The target is peptide deformylase.

Target sequence: MALRNIRKYGDSVLRKKCREVEKIDERLVTLIKDMLETMYDADGVGLAAPQVGILKRLFIVDIGDGPLVFINPEILDTDGKQVDEEGCLSLPGKTEPVMRPNYVKARALNEKGEEFEIEAEELLARAILHEYDHLNGTLFIDRTTKK

Starting nanobody, numbered sequentially along the chain: EVQLVESGGGVVQPGGSLRLSCAASGFTFSDYNMHWVRQAPGKGPEWVSSIDGYGFLKLYADSVKGRFTISRDNSKNTLYLQMNSLRPEDTALYYCARTLPNIIVSMSDLDAIDYSSQGTLVTVSS

Modelled complex:
């Protein structure tokens, strides 16, 4: 396992749309493990593959209950509203209030290739949607009217 | 194949109302910011309204504020424009467009449009 370089705001990789993962092989499993270590080392609660320079539809989240791995995620439903501060490991020192749904239903593959669905609220919903945005080249600063 | 198909255009008297619809297929609709753009005869394209992927942020050109309402139904993959209190200067070809989520909703850049519909004609005449 190795720490990966977190790409920072201004890097074009953060603005590209990611491609779907076609197979879950040893390289992808190694990437997931490296991303987890990189996220924890940076005290993050989420990390998406483009933030480490890999344009694949993959992200991880851990808000304190252990890691969740999302491969080829789909947002099936959203509801409600919440406003809270967001930051991003790719924009160190920057925080903004961001409005998001306070409920999300998502479907993805885990690291074993097994399909799962999750219904998330509040912080977990925010984290999932924040990381999902990275897969489309969207940063949290794009969702505020400020600047 | 990405498709945007609009409907609801026609001829209406000044002060009248029309509702435009734009049906989307071939892509994940909720991932995209959506826009209405119009082009009057002999003029360039004019941005009319925008809505973000969640449907929370809605923006309008000054010329249509208070008269037009943008909305979306992500369960039906459909974008709408309710046009009230129509004026002759609203006469134009209206089309819907999408932009990548990384485009700021508050100010739509027409050059950032990656796909648009063919358009539906709205004629406001007495």
């Amino acid at each position: 396992m190795a720490l990966r370089n977190i790409r920072k705001y201004g890097d074009s990789v953060l603005r590209k749309k990611c491609r779907e993962v076609e197979k879950i092989d040893e390289r992808l499993v190694t990437l997931i493990k490296d991303m987890l270590e990189t996220m924890y080392d940076a005290d993050g609660v989420g990390l998406a593959a483009p933030q480490v320079g890999i344009l694949k539809r993959l992200f991880i989240v851990d808000i304190g209950d252990g890691p969740l791995v999302f491969i080829n995620p789909e947002i099936l439903d959203t509801d409600g509203k919440q406003v809270d501060e967001e930051g991003c490991l790719s924009l160190p020192g920057k925080t903004e209030p961001v409005m998001r749904p306070n409920y999300v239903k998502a479907r993805a593959l885990n690291e074993k290739g097994e399909e799962f669905e999750i219904e998330a609220e509040e912080l977990l919903a925010r984290a999932i949607l924040h990381e999902y945005d990275h897969l489309n080249g969207t940063l949290f600063i794009d969702r505020t009217t400020k600047k | 194949e990405v498709q945007l198909v609009e409907s609801g255009g026609g001829v209406v008297q000044p002060g009248g109302s029309l509702r435009l619809s734009c049906a989307a297929s071939g892509f994940t609709f909720s991932d995209y910011n959506m826009h209405w753009v119009r082009q009057a005869p002999g003029k360039g394209p004019e941005w009319v309204s925008s809505i973000d992927g969640y449907g929370f942020l809605k923006l309008y050109a000054d010329s249509v504020k208070g008269r037009f309402t943008i909305s979306r139904d992500n369960s039906k993959n459909t974008l709408y424009l309710q046009m009230n209190s129509l004026r002759p200067e609203d006469t134009a070809l209206y089309y819907c467009a999408r932009t990548l989520p990384n485009i700021i909703v508050s100010m739509s850049d027409l050059d950032a449009i990656d796909y648009s519909s063919q358009g539906t004609l709205v004629t406001v005449s007495s």

The structures and every effect on binding described here are computed predictions, not measurements.

The first variant is F56H. In the starting nanobody, our initial template, F56 lies against K81, M99, R100 and P101 of the target. Computed binding goes down sharply, and the variant cannot be placed reliably on the target. Histidine keeps a flat ring but is smaller and more polar, so it probably makes a poorer cover for methionine, proline and the aliphatic stems of the basic residues.

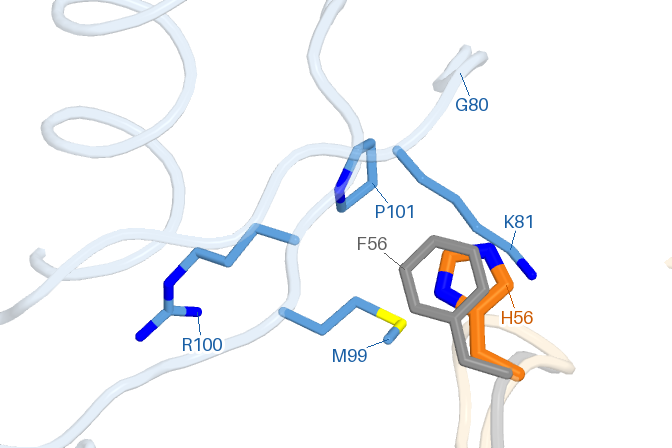
F56H on the template's pose near target K81, M99, R100 and P101, with the old side chain gray, the new one orange and the target residues blue. Each close-up shows one of several predicted models, with close polar atoms joined by dashes; the text counts only contacts that most of the models share.

P101K changes the binder's own P101, which rests against target T138 and forms a backbone hydrogen bond with it. Predicted affinity decreases greatly, and no dependable binding mode emerges. A long, positive side chain may be hard to accommodate so close to target K17.

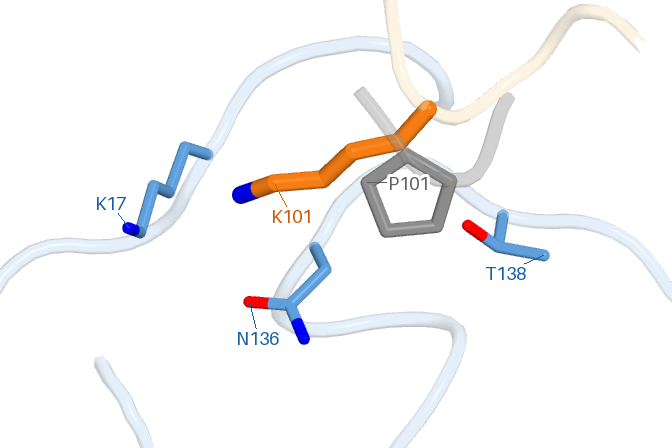
Binder P101K with target K17, N136 and T138.

Y54N replaces a tyrosine that hydrogen bonds to target R100 and leans on R100, P101 and R143. This variant is predicted to bind far worse, with no settled position on the target. Asparagine can form hydrogen bonds too, but it presumably lacks the reach and the broad face that let tyrosine lie along arginine and proline.

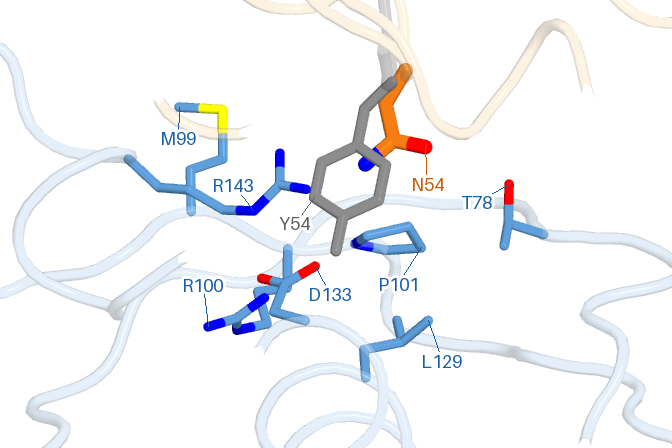
Y54N on the template's pose, near target R100, P101 and R143.

I103D puts a carboxylate in place of an isoleucine that has no consistent contact with the target. Computed binding goes up, and this variant becomes the template. D103 makes a backbone hydrogen bond with target D142, although this also brings two negative charges close together. The hydrogen bond may outweigh the repulsion, perhaps helped by nearby target R15, but the contacts do not show why aspartate in particular helps.

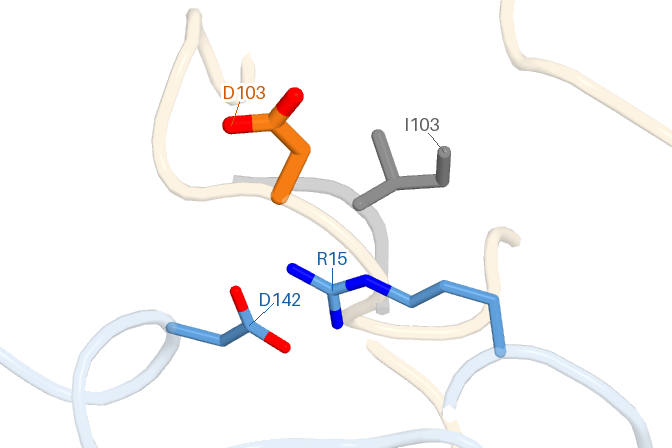
I103D with target R15 and D142.

Y54K+N102G removes both the tyrosine lying on target R100, P101 and R143 and an asparagine that has a backbone hydrogen bond with target R15. The pair is computed to be strongly unfavorable, and the complex is poorly defined. Lysine would bring a positive charge toward the arginines, while glycine could loosen the loop, and this variant alone cannot separate the two effects.

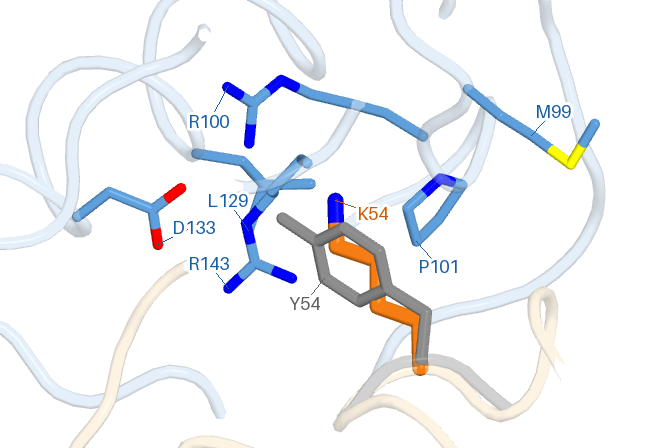
The Y54K change on the template's pose, near target R100, P101 and R143.

N102D alters that asparagine alone, keeping the shape of the residue bonded to target R15 while adding a charge. Predicted affinity decreases steeply, leaving no trustworthy structure to inspect. Aspartate could in principle make the same backbone bond, so that contact does not explain the loss. Possibly another acid beside binder D103 and near target D142 concentrates too much negative charge.

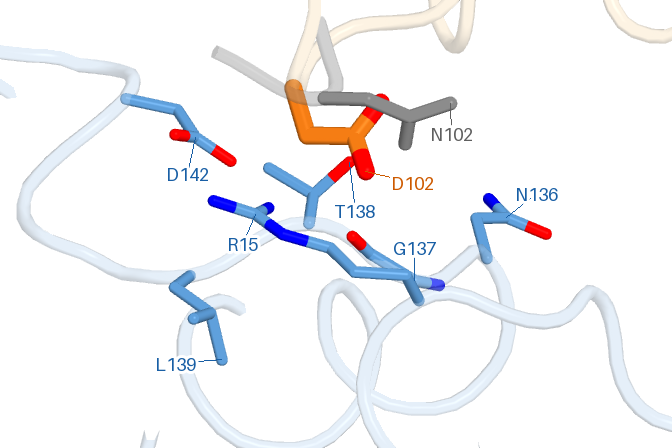
N102D on the template's pose, near target R15, T138 and D142.

In Y54V+D103Y, the tyrosine bonded to target R100 becomes valine, and the aspartate bonded to target D142 becomes tyrosine. Computed binding goes down a long way, and the nanobody's placement is uncertain. Valine is hydrophobic but short and has no hydroxyl, making it a likely culprit, though the added bulk at binder position 103 may contribute.

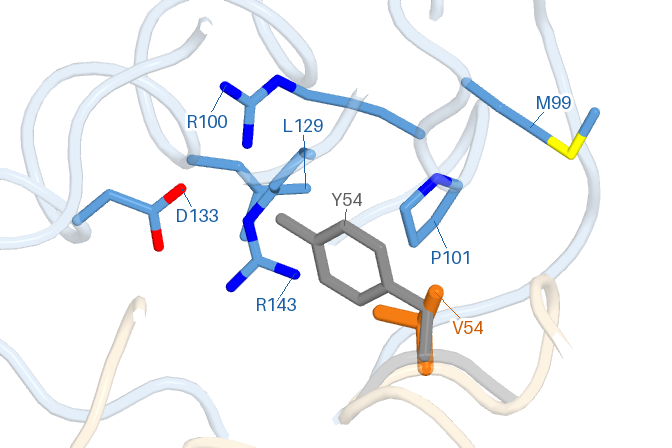
The Y54V change on the template's pose, near target R100, P101 and R143.

Y54E+I104W offers an acid to target R100 and R143 in place of the ring, and enlarges an isoleucine that only grazes target D142, T144 and K146. The combination is predicted to bind much worse and yields no convincing complex. One might expect glutamate to pair with the arginines, but either charge cannot replace the ring's packing, or the tryptophan is disruptive, or both.

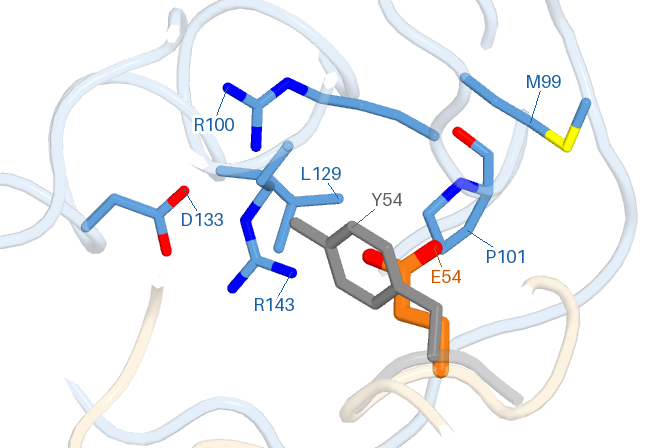
The Y54E change on the template's pose, near target R100, P101 and R143.

P101G takes away the binder proline that sits against target T138 and shares a backbone hydrogen bond with it. Predicted affinity is essentially unchanged, and the template keeps its proline. G101 has no lasting contact, and the nanobody shifts. Binder T28 now hydrogen bonds to target E20 and touches E74, while binder S30 bonds to the backbone of target I75. In exchange, binder D31 loses its packing against target Y132 and its bond to N136, and binder Y54 no longer lies against target R100. The gains and losses appear to cancel.

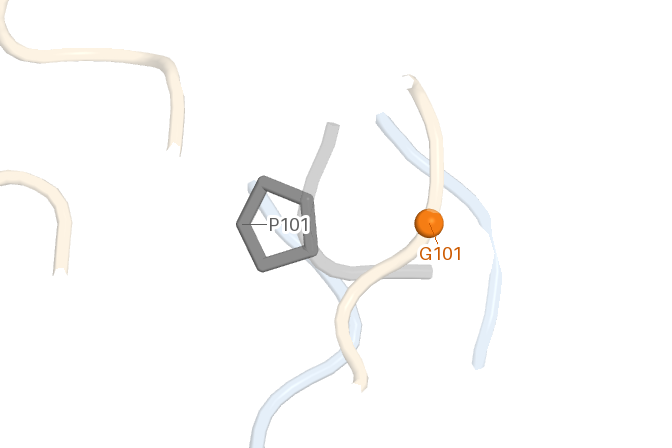
Binder P101G, with the template laid onto the variant's pose and no target residue near enough to draw.

F56Y+D103E makes two conservative changes, adding a hydroxyl to the ring on target K81, M99, R100 and P101 and lengthening the acid beside target D142. It is computed to be highly unfavorable, with no reliable docking. The patch under binder F56 may not tolerate a polar group, or glutamate may worsen the repulsion with D142, but neither is tested alone.

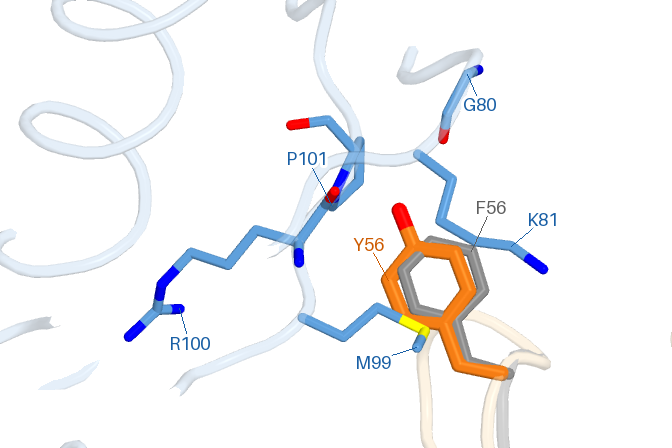
The F56Y change on the template's pose, near target K81, M99, R100 and P101.

Y54K on its own replaces the tyrosine against target R100, P101 and R143 while leaving binder N102 intact. Computed binding goes down heavily, and the binding mode is unresolved. The lysine is therefore enough to account for the earlier Y54K+N102G result. As with asparagine, losing the ring and its hydroxyl is the likely cause, here perhaps compounded by charge repulsion.

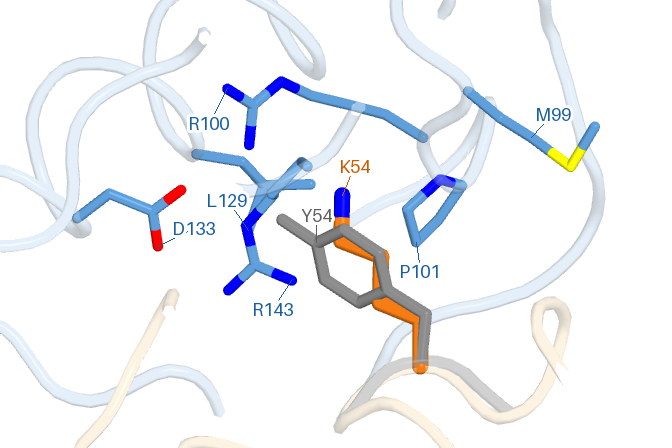
Y54K on the template's pose, near target R100, P101 and R143.

L57I+I104L swaps two side chains for their isomers. Binder L57 only brushes target T145, and binder I104 has glancing contact with target D142, T144 and K146. Predicted affinity increases, and both changes join I103D in the template. I57 now sits against T145, whereas L104 has no persistent partner. A closer fit of the branched isoleucine is a plausible reason, although the credit belongs to the pair.

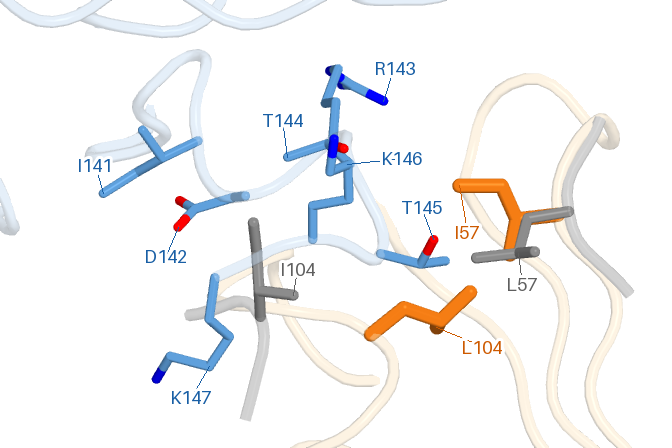
L57I+I104L beside the target stretch from I141 to K147.

P101G+V105N changes the binder proline, which in this template simply rests on target T138, together with a valine that has no regular target contact. The variant is predicted to bind better and becomes the template. G101 forms a backbone hydrogen bond with target R15, and N105 lies against target K147. Glycine may free the loop to make these contacts. Since P101G alone is neutral on the earlier template, the gain could come from N105, from the combination, or from the changed background.

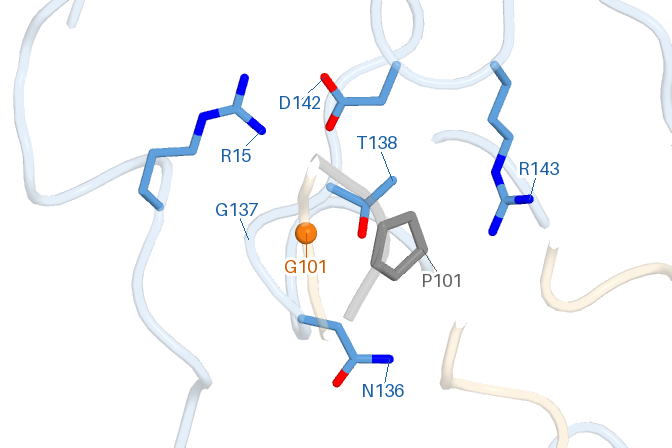
The binder's P101G change with target R15, N136, T138 and D142.

Y54R+N102P puts arginine in place of the tyrosine on target R100, P101 and R143, and proline in place of an asparagine that now only skims target D142. Predicted affinity decreases by a wide margin. The nanobody adopts a different pose, with R54 in a salt bridge to target D65 and P102 making no sustained contact. That salt bridge apparently cannot make up for leaving the original arrangement, and proline may also distort the loop.

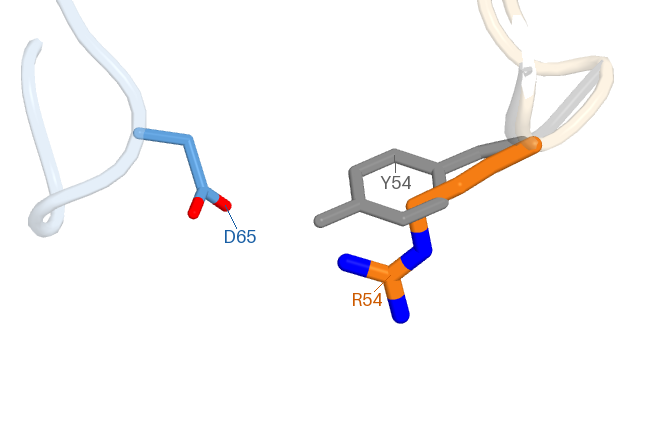
The Y54R change beside target D65, with the template laid onto the variant's pose.

F56E places an acid where the phenyl ring covers target K81, M99, R100 and P101. Computed binding goes down drastically, and no credible complex results. Despite the lysine and arginine, this patch seems to engage the binder through nonpolar surface, which agrees with the F56H result.

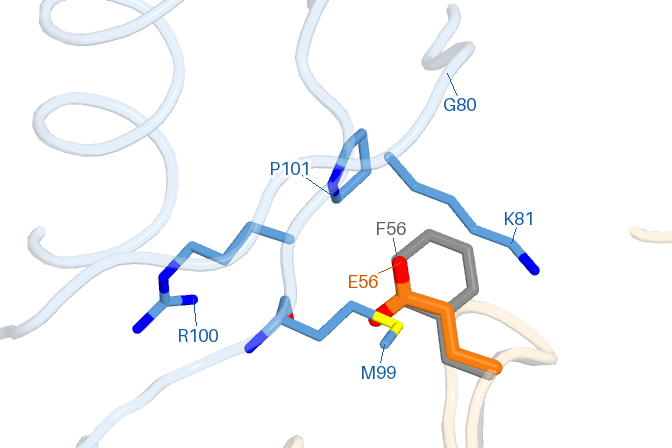
F56E on the template's pose, near target K81, M99, R100 and P101.

F56D+G101A puts a shorter acid on that same patch and adds a methyl group to the glycine bonded to target R15. This variant is predicted to bind far worse, and its orientation is undetermined. Given F56E, loss of the phenyl ring is probably sufficient, so little can be concluded about the alanine.

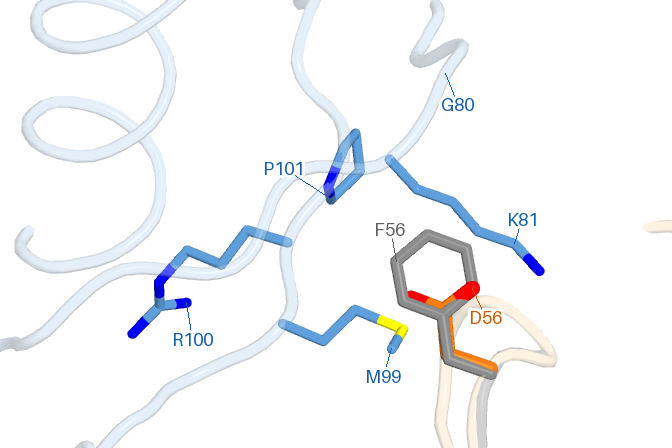
The F56D change on the template's pose, near target K81, M99, R100 and P101.

The best design overall is L57I+P101G+I103D+I104L+V105N, which is predicted to bind far better than the starting nanobody and has a confidently modelled interface.

Final sequence: EVQLVESGGGVVQPGGSLRLSCAASGFTFSDYNMHWVRQAPGKGPEWVSSIDGYGFIKLYADSVKGRFTISRDNSKNTLYLQMNSLRPEDTALYYCARTLGNDLNSMSDLDAIDYSSQGTLVTVSS

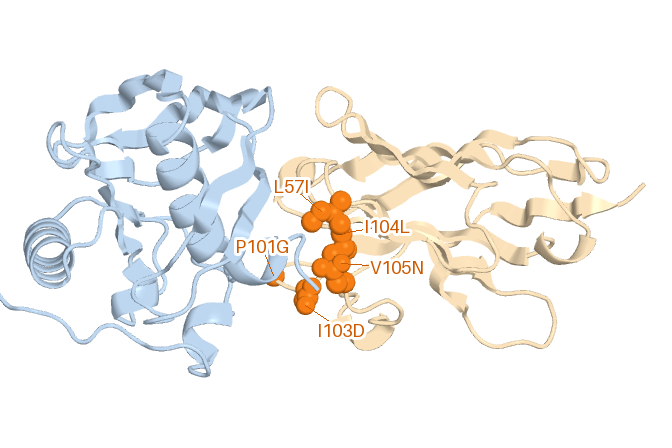
The whole final complex, with the target pale blue, the binder pale orange and the side chains that differ from the start as orange spheres.

The predictions favor a binder built around two aromatic residues: Y54, hydrogen bonded to target R100 and lying on R100, P101 and R143, and F56, covering target K81, M99, R100 and P101. Two binder acids support them, though neither is varied here. D52 forms a salt bridge with target R143, and D31 hydrogen bonds to target Y132 and N136.

The computed gains come from around this core. In the final model, binder I57 rests on target R143, the unchanged binder L100 on target K17 and N136, and binder N105 on target K147, while binder G101 makes a backbone hydrogen bond with target R15. That suggests aliphatic side chains at 57 and 100, a compact residue at 101 and a neutral polar one at 105. Aspartate at 103 is favored although its contact is not evident in the final complex, and leucine at 104 is supported only in company with I57.

The predictions argue against lysine at binder position 101, against aspartate at 102 next to D103, and above all against trading the rings at 54 and 56 for smaller polar or charged side chains. This target surface is rich in arginine and lysine, but at those two positions it appears to want aromatic packing more than an opposite charge.